The target is an MmcQ-like protein, and the binder is a nanobody of 125 residues. The site is a largely helical surface, flanked by a loop and the target's C-terminal tail. Every structure and binding outcome here is computed, and none is measured.

Target sequence: MDIEQVRDYCLQLPGVTEDAPYGPQMVVFRIEGKIFLHLPLEYADPRISIKLPPEEGQELRERYEAVSAAYHLNKRHWNDVLIENRFSEEQIKSWILESYRLVLNGLPKRLREKYSGA

Starting nanobody: QVQLVESGGGSVQAGGSLRLSCAASGTTLSNFDLGWFRQAPGKEREGVAALRPGFGTTYYADSVKGRFTVSLDNAKNTVYLQMNSLKPEDTALYYCAAVFSQTPRLLSPGSYDYWGQGTQVTVSA

Folding the sequences together gives this model.
């Protein structure tokens, strides 16, 4: 999966916006203003940072060399994933969706109810 | 519209087995946290088993561990509850449930948004 495919998938998810709060070299994707994916643009080996439950994130890092604790973010929840030629497109999309679903759970109920999975 | 329809309930003698099915329409179940719940006469609805398909993680109530297995068939968009070594205390109305946001309380009925109508399981001594 490449950077353009990641961007396209994120923008297909309900209510997702993109912006560059850290400068033009880092794109973020948000739901209701909360970041669920960081997309740095300057790595030779493309990667994303996604938010996962701490136990499930740790299991992925133990299982896959291409998954590591995020370098610049809260290492308990944020995981860096090498996306090019390491995993199927379906697998990366599934983990992006899990990050989106986790961030939804942190929203107030009124906002969370807008995103039912339909 | 999201709809969940349970089937596979019935009457069985203690020690027997049943497989419950919950077919979904209007959504893709692999994108949800999924749960099986039950309600016996005069009791509150309680969590039995749950599945987070995105990680393949399963959760079970202590009373059913080792006897019940939850699984998902993506091609049929159907979640199953395989119930083995059934006991009279397993007699209840069984419900499947789904929620889109990741819940930290997978066996709590209050965590779930979508519900089926239930299927009756009766286990005789």
């Amino acid at each position: 999966m490449d950077i353009e495919q990641v961007r396209d998938y994120c923008l297909q998810l309900p209510g997702v916006t993109e912006d560059a709060p850290y400068g033009p070299q880092m794109v973020v994707f948000r739901i209701e203003g909360k970041i669920f994916l960081h997309l740095p643009l300057e790595y030779a080996d493309p990667r994303i940072s996604i938010k996962l439950p701490p136990e499930e994130g740790q299991e992925l890092r133990e299982r896959y060399e291409a998954v590591s604790a995020a370098y610049h973010l809260n290492k308990r929840h944020w995981n860096d994933v090498l996306i090019e030629n390491r995993f199927s497109e379906e697998q990366i999309k599934s983990w992006i969706l899990e990050s989106y679903r986790l961030v939804l759970n942190g929203l107030p109920k009124r906002l969370r109810e807008k995103y039912s999975g339909a | 519209q999201v709809q969940l329809v349970e089937s596979g309930g019935g009457s069985v003698q203690a020690g027997g087995s049943l497989r419950l099915s919950c077919a979904a329409s209007g959504t893709t179940l692999s994108n949800f946290d999924l749960g099986w719940f039950r309600q016996a006469p005069g009791k509150e609805r309680e969590g039995v088993a749950a599945l987070r398909p995105g990680f393949g993680t399963t959760y079970y109530a202590d009373s059913v561990k080792g006897r019940f297995t939850v699984s998902l068939d993506n091609a049929k968009n159907t979640v199953y509850l395989q119930m083995n070594s059934l006991k009279p205390e397993d007699t209840a109305l069984y419900y499947c449930a789904a929620v889109f946001s990741q819940t930290p309380r997978l066996l709590s009925p209050g965590s779930y948004d979508y519900w089926g109508q239930g299927t009756q399981v009766t286990v005789s001594a």

Numbering runs sequentially along each chain, without an antibody scheme. Replaced residues belong to the nanobody, and the partners they touch belong to the target. Each mutant is built from and compared with the parent, the best design so far.

The first mutant combines T27S, G54L and F100R. Thr27 hydrogen-bonds to the Gly117 backbone, Gly54 grazes Ser94, Trp95 and Glu98, and Phe100 in CDR3 nestles against Leu97, Tyr100, Arg101, Leu104, Ser116 and Gly117. Which is predicted to bind more tightly, mutant or parent?

Result: The parent, by far. The mutant has no reliable docking arrangement. Putting a positive charge among leucines and beside the target's Arg101 is a plausible cause, though the replacements are not separated.

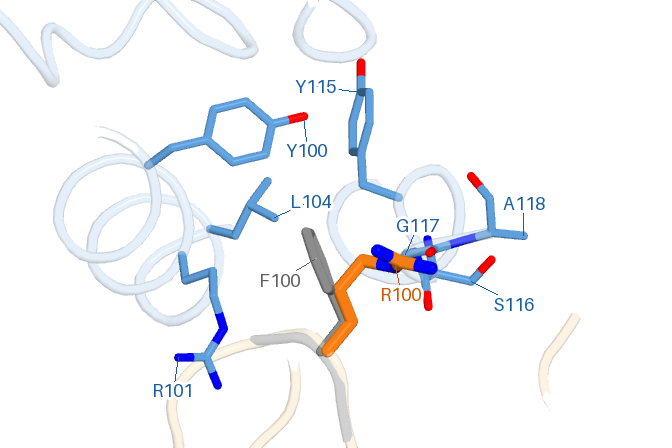
F100R overlaid on the parent's pose near target Tyr100, Arg101 and Leu104, with old side chains gray, new ones orange and target residues blue. These views use one predicted model apiece and draw its polar contacts as dashes; a bond that most other predictions lack is treated as absent in the text.

Next come G26S, F100T and Q102Y. Gly26 brushes Ala118, Phe100 fills its pocket, and Gln102 lies against Leu102 while hydrogen-bonding to Glu98, Arg101 and Asn105. How does predicted affinity change?

Result: It falls sharply, and the complex becomes uncertain. Threonine covers less surface than phenylalanine, and tyrosine may not reproduce glutamine's bonds, so either could contribute.

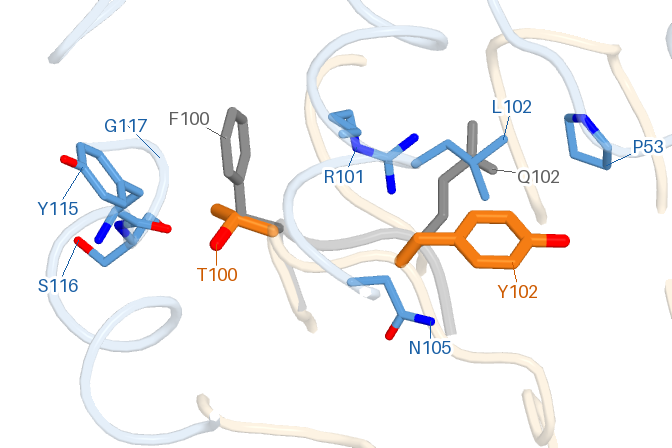
Q102Y and F100T overlaid near target Arg101, Leu102 and Asn105.

Consider F32L, F55L and S101R. Phe32 rests on Gly117, Phe55 in CDR2 covers Leu52, Pro53, Glu56, Leu60 and Glu98, and Ser101 meets Leu104, Asn105 and Arg112. Would modelled binding be better or worse?

Result: Much worse, with no dependable pose. Two aromatic rings disappear as a long side chain arrives, leaving the cause ambiguous.

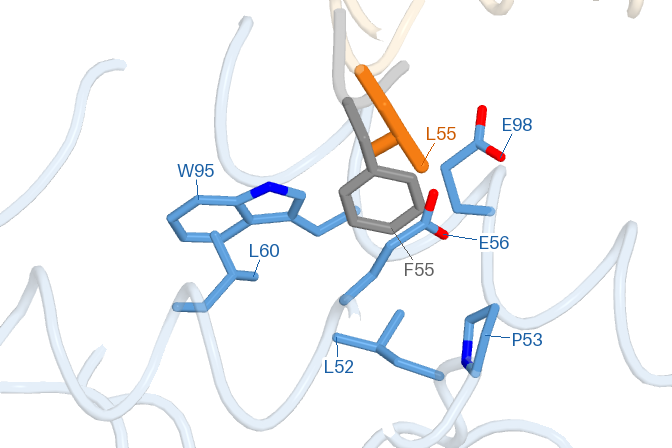
F55L overlaid near target Leu52, Pro53 and Leu60.

Now S101R comes alone, replacing the serine beside Leu104, Asn105 and Arg112. Does the prediction favor mutant or parent?

Result: The parent, strongly. This replacement is enough to unsettle the complex, probably by crowding a small space and bringing positive charge near the target's Arg112.

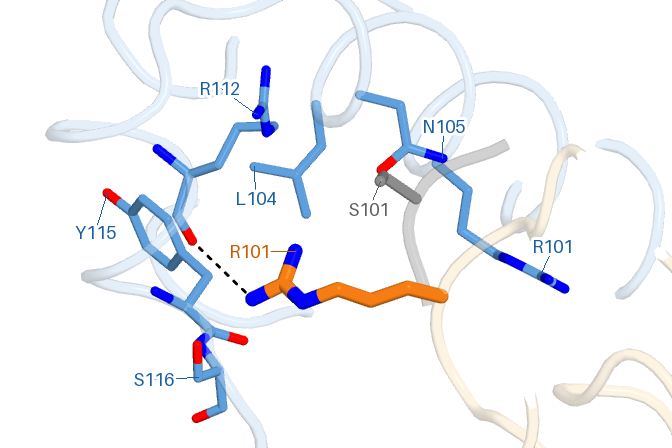
S101R beside target Leu104, Asn105 and Arg112.

F32W, S101Y and P104S change the ring on Gly117, that same serine, and a proline that skims Asn105. What happens to expected affinity?

Result: It drops steeply, and no convincing pose emerges. Tyrosine may be too large for position 101, although the bigger tryptophan or a loop loosened by losing proline could also matter.

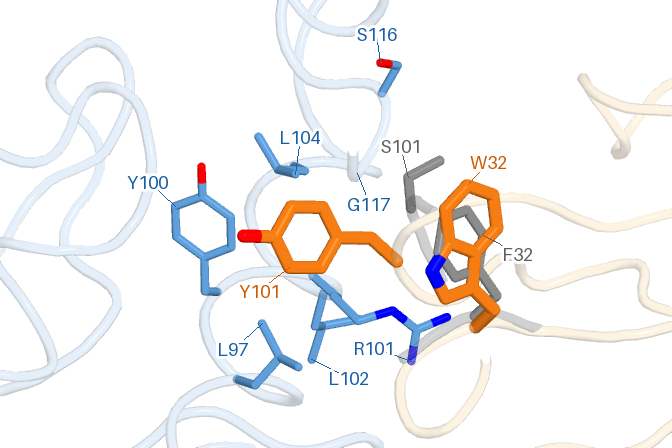
S101Y and F32W overlaid near target Leu104, Ser116 and Gly117.

F100Q puts an amide in place of the ring between the target's Leu97, Leu104 and tail. Would it help or hurt predicted binding?

Result: It hurts badly, leaving the docking unresolved. A flexible, polar glutamine is probably a poor substitute for a flat, nonpolar ring in this pocket.

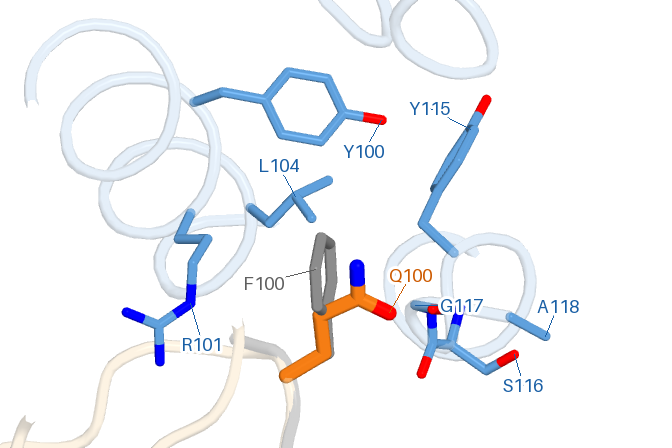
F100Q overlaid near target Tyr100, Arg101 and Leu104.

Take N31H, G54T and Y59K together. Asn31 in CDR1 touches Leu97 and hydrogen-bonds through its backbone to Arg101, Gly54 lightly meets Ser94, Trp95 and Glu98, and Tyr59 grazes Glu56. Which design is modelled as the tighter binder?

Result: The mutant, which becomes the parent with all three replacements. His31 keeps the old contacts, Lys59 has no consistent partner, and Phe55 loses its contact with Pro53. Thr54 now sits against Ser94 and Glu98 and hydrogen-bonds to the latter. That bond is an appealing explanation, but no mutant isolates it.

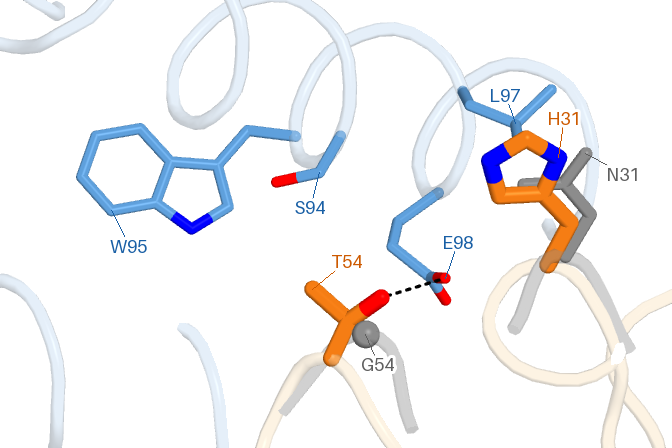
G54T and N31H beside target Ser94, Trp95, Leu97 and Glu98.

S101L places leucine where serine meets Leu104, Asn105 and Arg112. How does computed affinity respond?

Result: It falls a long way, with no trustworthy pose. Leucine is uncharged, which suggests that bulk alone causes trouble here.

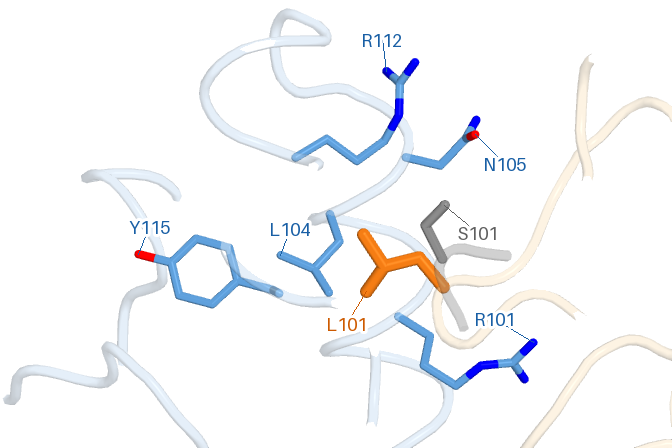
S101L overlaid near target Leu104, Asn105 and Arg112.

T57Q replaces a CDR2 threonine that hydrogen-bonds to Glu56. Is predicted binding better or worse?

Result: Far worse. Gln57 only brushes Glu56, the hydrogen bond is gone, and the nanobody's Gln102 loses a contact it has with Pro53 in the parent. Glutamine can donate hydrogen bonds, but its length probably puts the donor in the wrong place.

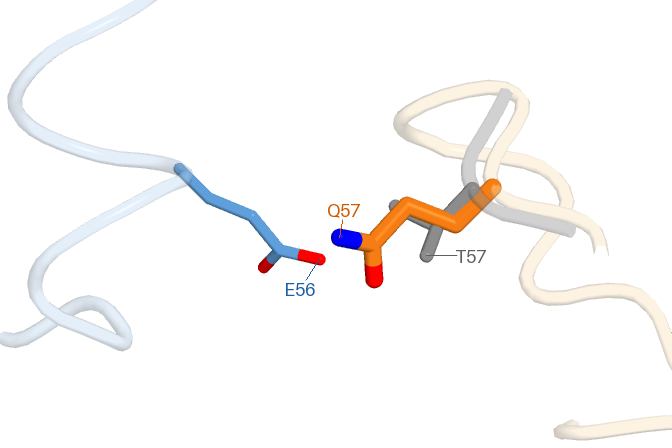
T57Q beside target Glu56.

F100Y adds a hydroxyl to the ring lying against Leu97, Tyr100, Arg101, Leu104 and the tail. Is mutant or parent expected to hold on more tightly?

Result: The parent, by a wide margin, and the mutant's placement is uncertain. Even an aromatic substitute fares poorly, suggesting that the pocket lacks room or a partner for the hydroxyl.

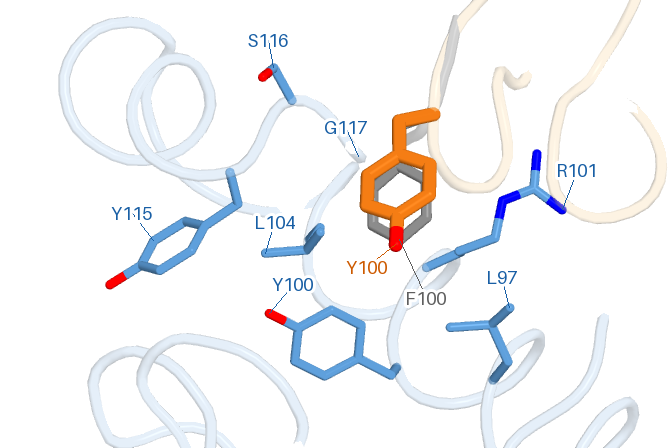
F100Y overlaid near target Leu97, Tyr100 and Leu104.

S101A removes the hydroxyl from the serine facing Leu104, Asn105 and Arg112. What does that do to predicted affinity?

Result: It raises it, and Ala101 is carried into the new parent. Alanine touches the same three residues, so the contacts do not explain the gain. Perhaps a methyl suits the space beside Leu104 better than a hydroxyl with no hydrogen bond to the target.

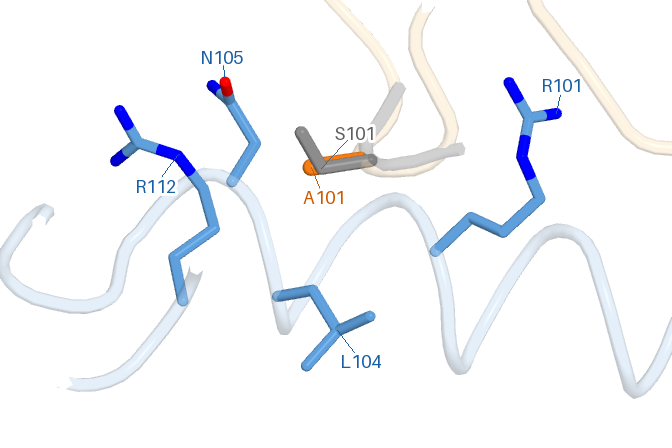
S101A beside target Leu104, Asn105 and Arg112.

The next mutant has D33T, F55V and Y114F. Asp33 forms a salt bridge with Arg101, Phe55 covers Leu52, Glu56, Leu60, Trp95 and Glu98, and Tyr114 hydrogen-bonds to Ser116. Would modelled binding improve or suffer?

Result: It suffers greatly, and no clear complex forms in the prediction. A charge, a broad ring and a hydroxyl vanish together, so their costs cannot be told apart.

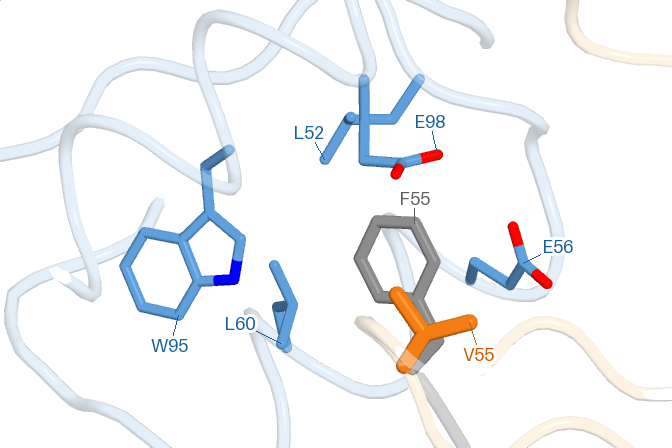
F55V overlaid near target Leu52, Leu60 and Trp95.

R52H replaces a CDR2 arginine that forms a salt bridge with Glu56 but also lies near the like-charged Arg101. Which design has the stronger predicted binding?

Result: The parent, by a lot. The mutant finds no reliable pose. Histidine is shorter and mostly neutral, so losing the salt bridge probably outweighs any relief from repulsion.

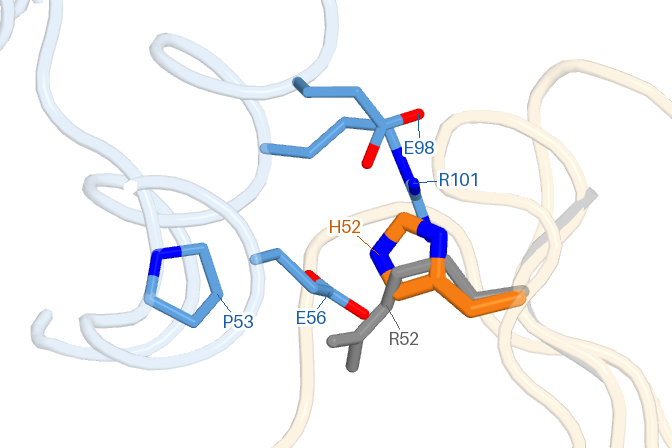
R52H overlaid near target Glu56 and Arg101.

T54R replaces the threonine that touches Ser94 and hydrogen-bonds to Glu98. How does expected affinity shift?

Result: Sharply downward, with the docking in doubt. Arginine could in principle pair with Glu98, but it is probably too large so close to the helix.

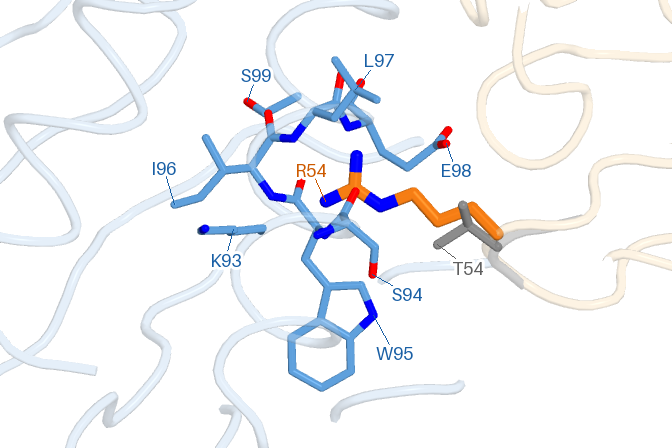
T54R overlaid near target Ser94, Trp95 and Glu98.

Now consider A101S, Q102Y and T103G in CDR3. Ala101 meets Leu104, Asn105 and Arg112, Gln102 hydrogen-bonds to Glu98, Arg101 and Asn105, and Thr103 skims Asn105. Would predicted binding be stronger or weaker?

Result: Much weaker, with no settled pose. Serine docks well at 101 in earlier parents, so suspicion falls more on losing glutamine or on glycine loosening the loop.

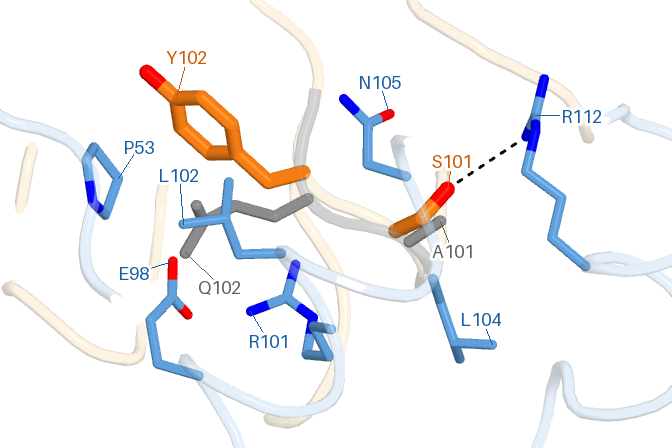
Q102Y and A101S beside target Glu98, Arg101 and Asn105.

G26D, T103E and Y114L replace light contacts with Ala118 and Asn105, and the hydrogen bonds to Ser116, respectively. Does mutant or parent bind more tightly in the prediction?

Result: The parent, by a large margin. The mutant cannot be placed with confidence. Leucine lacks tyrosine's hydroxyl, but the two new negative charges may also be responsible.

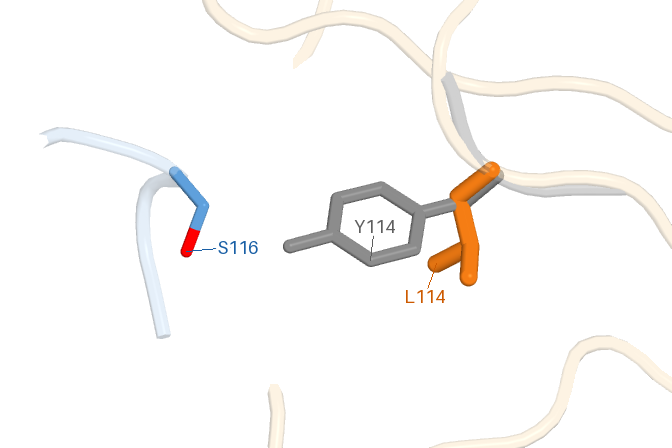
Y114L overlaid near target Ser116.

F100Q returns on the current parent, where the ring still lies among Leu97, Tyr100, Arg101, Leu104 and the tail. How does predicted affinity change this time?

Result: It again drops steeply, without a credible pose. The gains elsewhere apparently cannot make up for losing this ring.

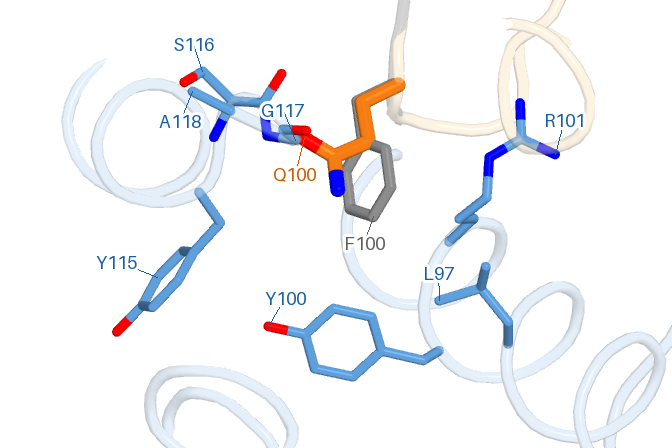
F100Q overlaid near target Leu97, Tyr100 and Arg101.

The best design overall carries N31H, G54T, Y59K and S101A. Its interface is modelled with confidence, and it is predicted to bind far better than the starting nanobody.

Final nanobody: QVQLVESGGGSVQAGGSLRLSCAASGTTLSHFDLGWFRQAPGKEREGVAALRPTFGTTKYADSVKGRFTVSLDNAKNTVYLQMNSLKPEDTALYYCAAVFAQTPRLLSPGSYDYWGQGTQVTVSA

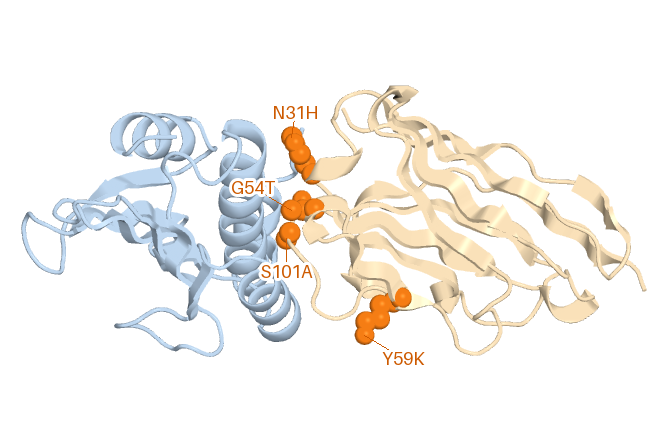
The final complex, with the target pale blue, the nanobody pale orange and side chains that differ from the start as orange spheres.

For this target, the predictions favor phenylalanine at nanobody position 100, packed between the target's helix and tail, where even tyrosine is costly. Position 101 does best with alanine, tolerates serine and rejects bulky leucine or arginine. In CDR2, Arg52 and Thr57 supply a positive charge and a short hydrogen-bond donor for the target's Glu56. Thr54 offers a compact donor to the target's Glu98, though its benefit is seen only alongside His31 and Lys59.

The nanobody's Asp33, Phe55, Gln102 and Tyr114 also look worth keeping for their salt bridge, ring packing and hydrogen bonds, but they are only ever replaced in combination. The predictions argue against crowding positions 54 and 101, putting polar groups into the phenylalanine pocket, or giving up either bond to the target's Glu56.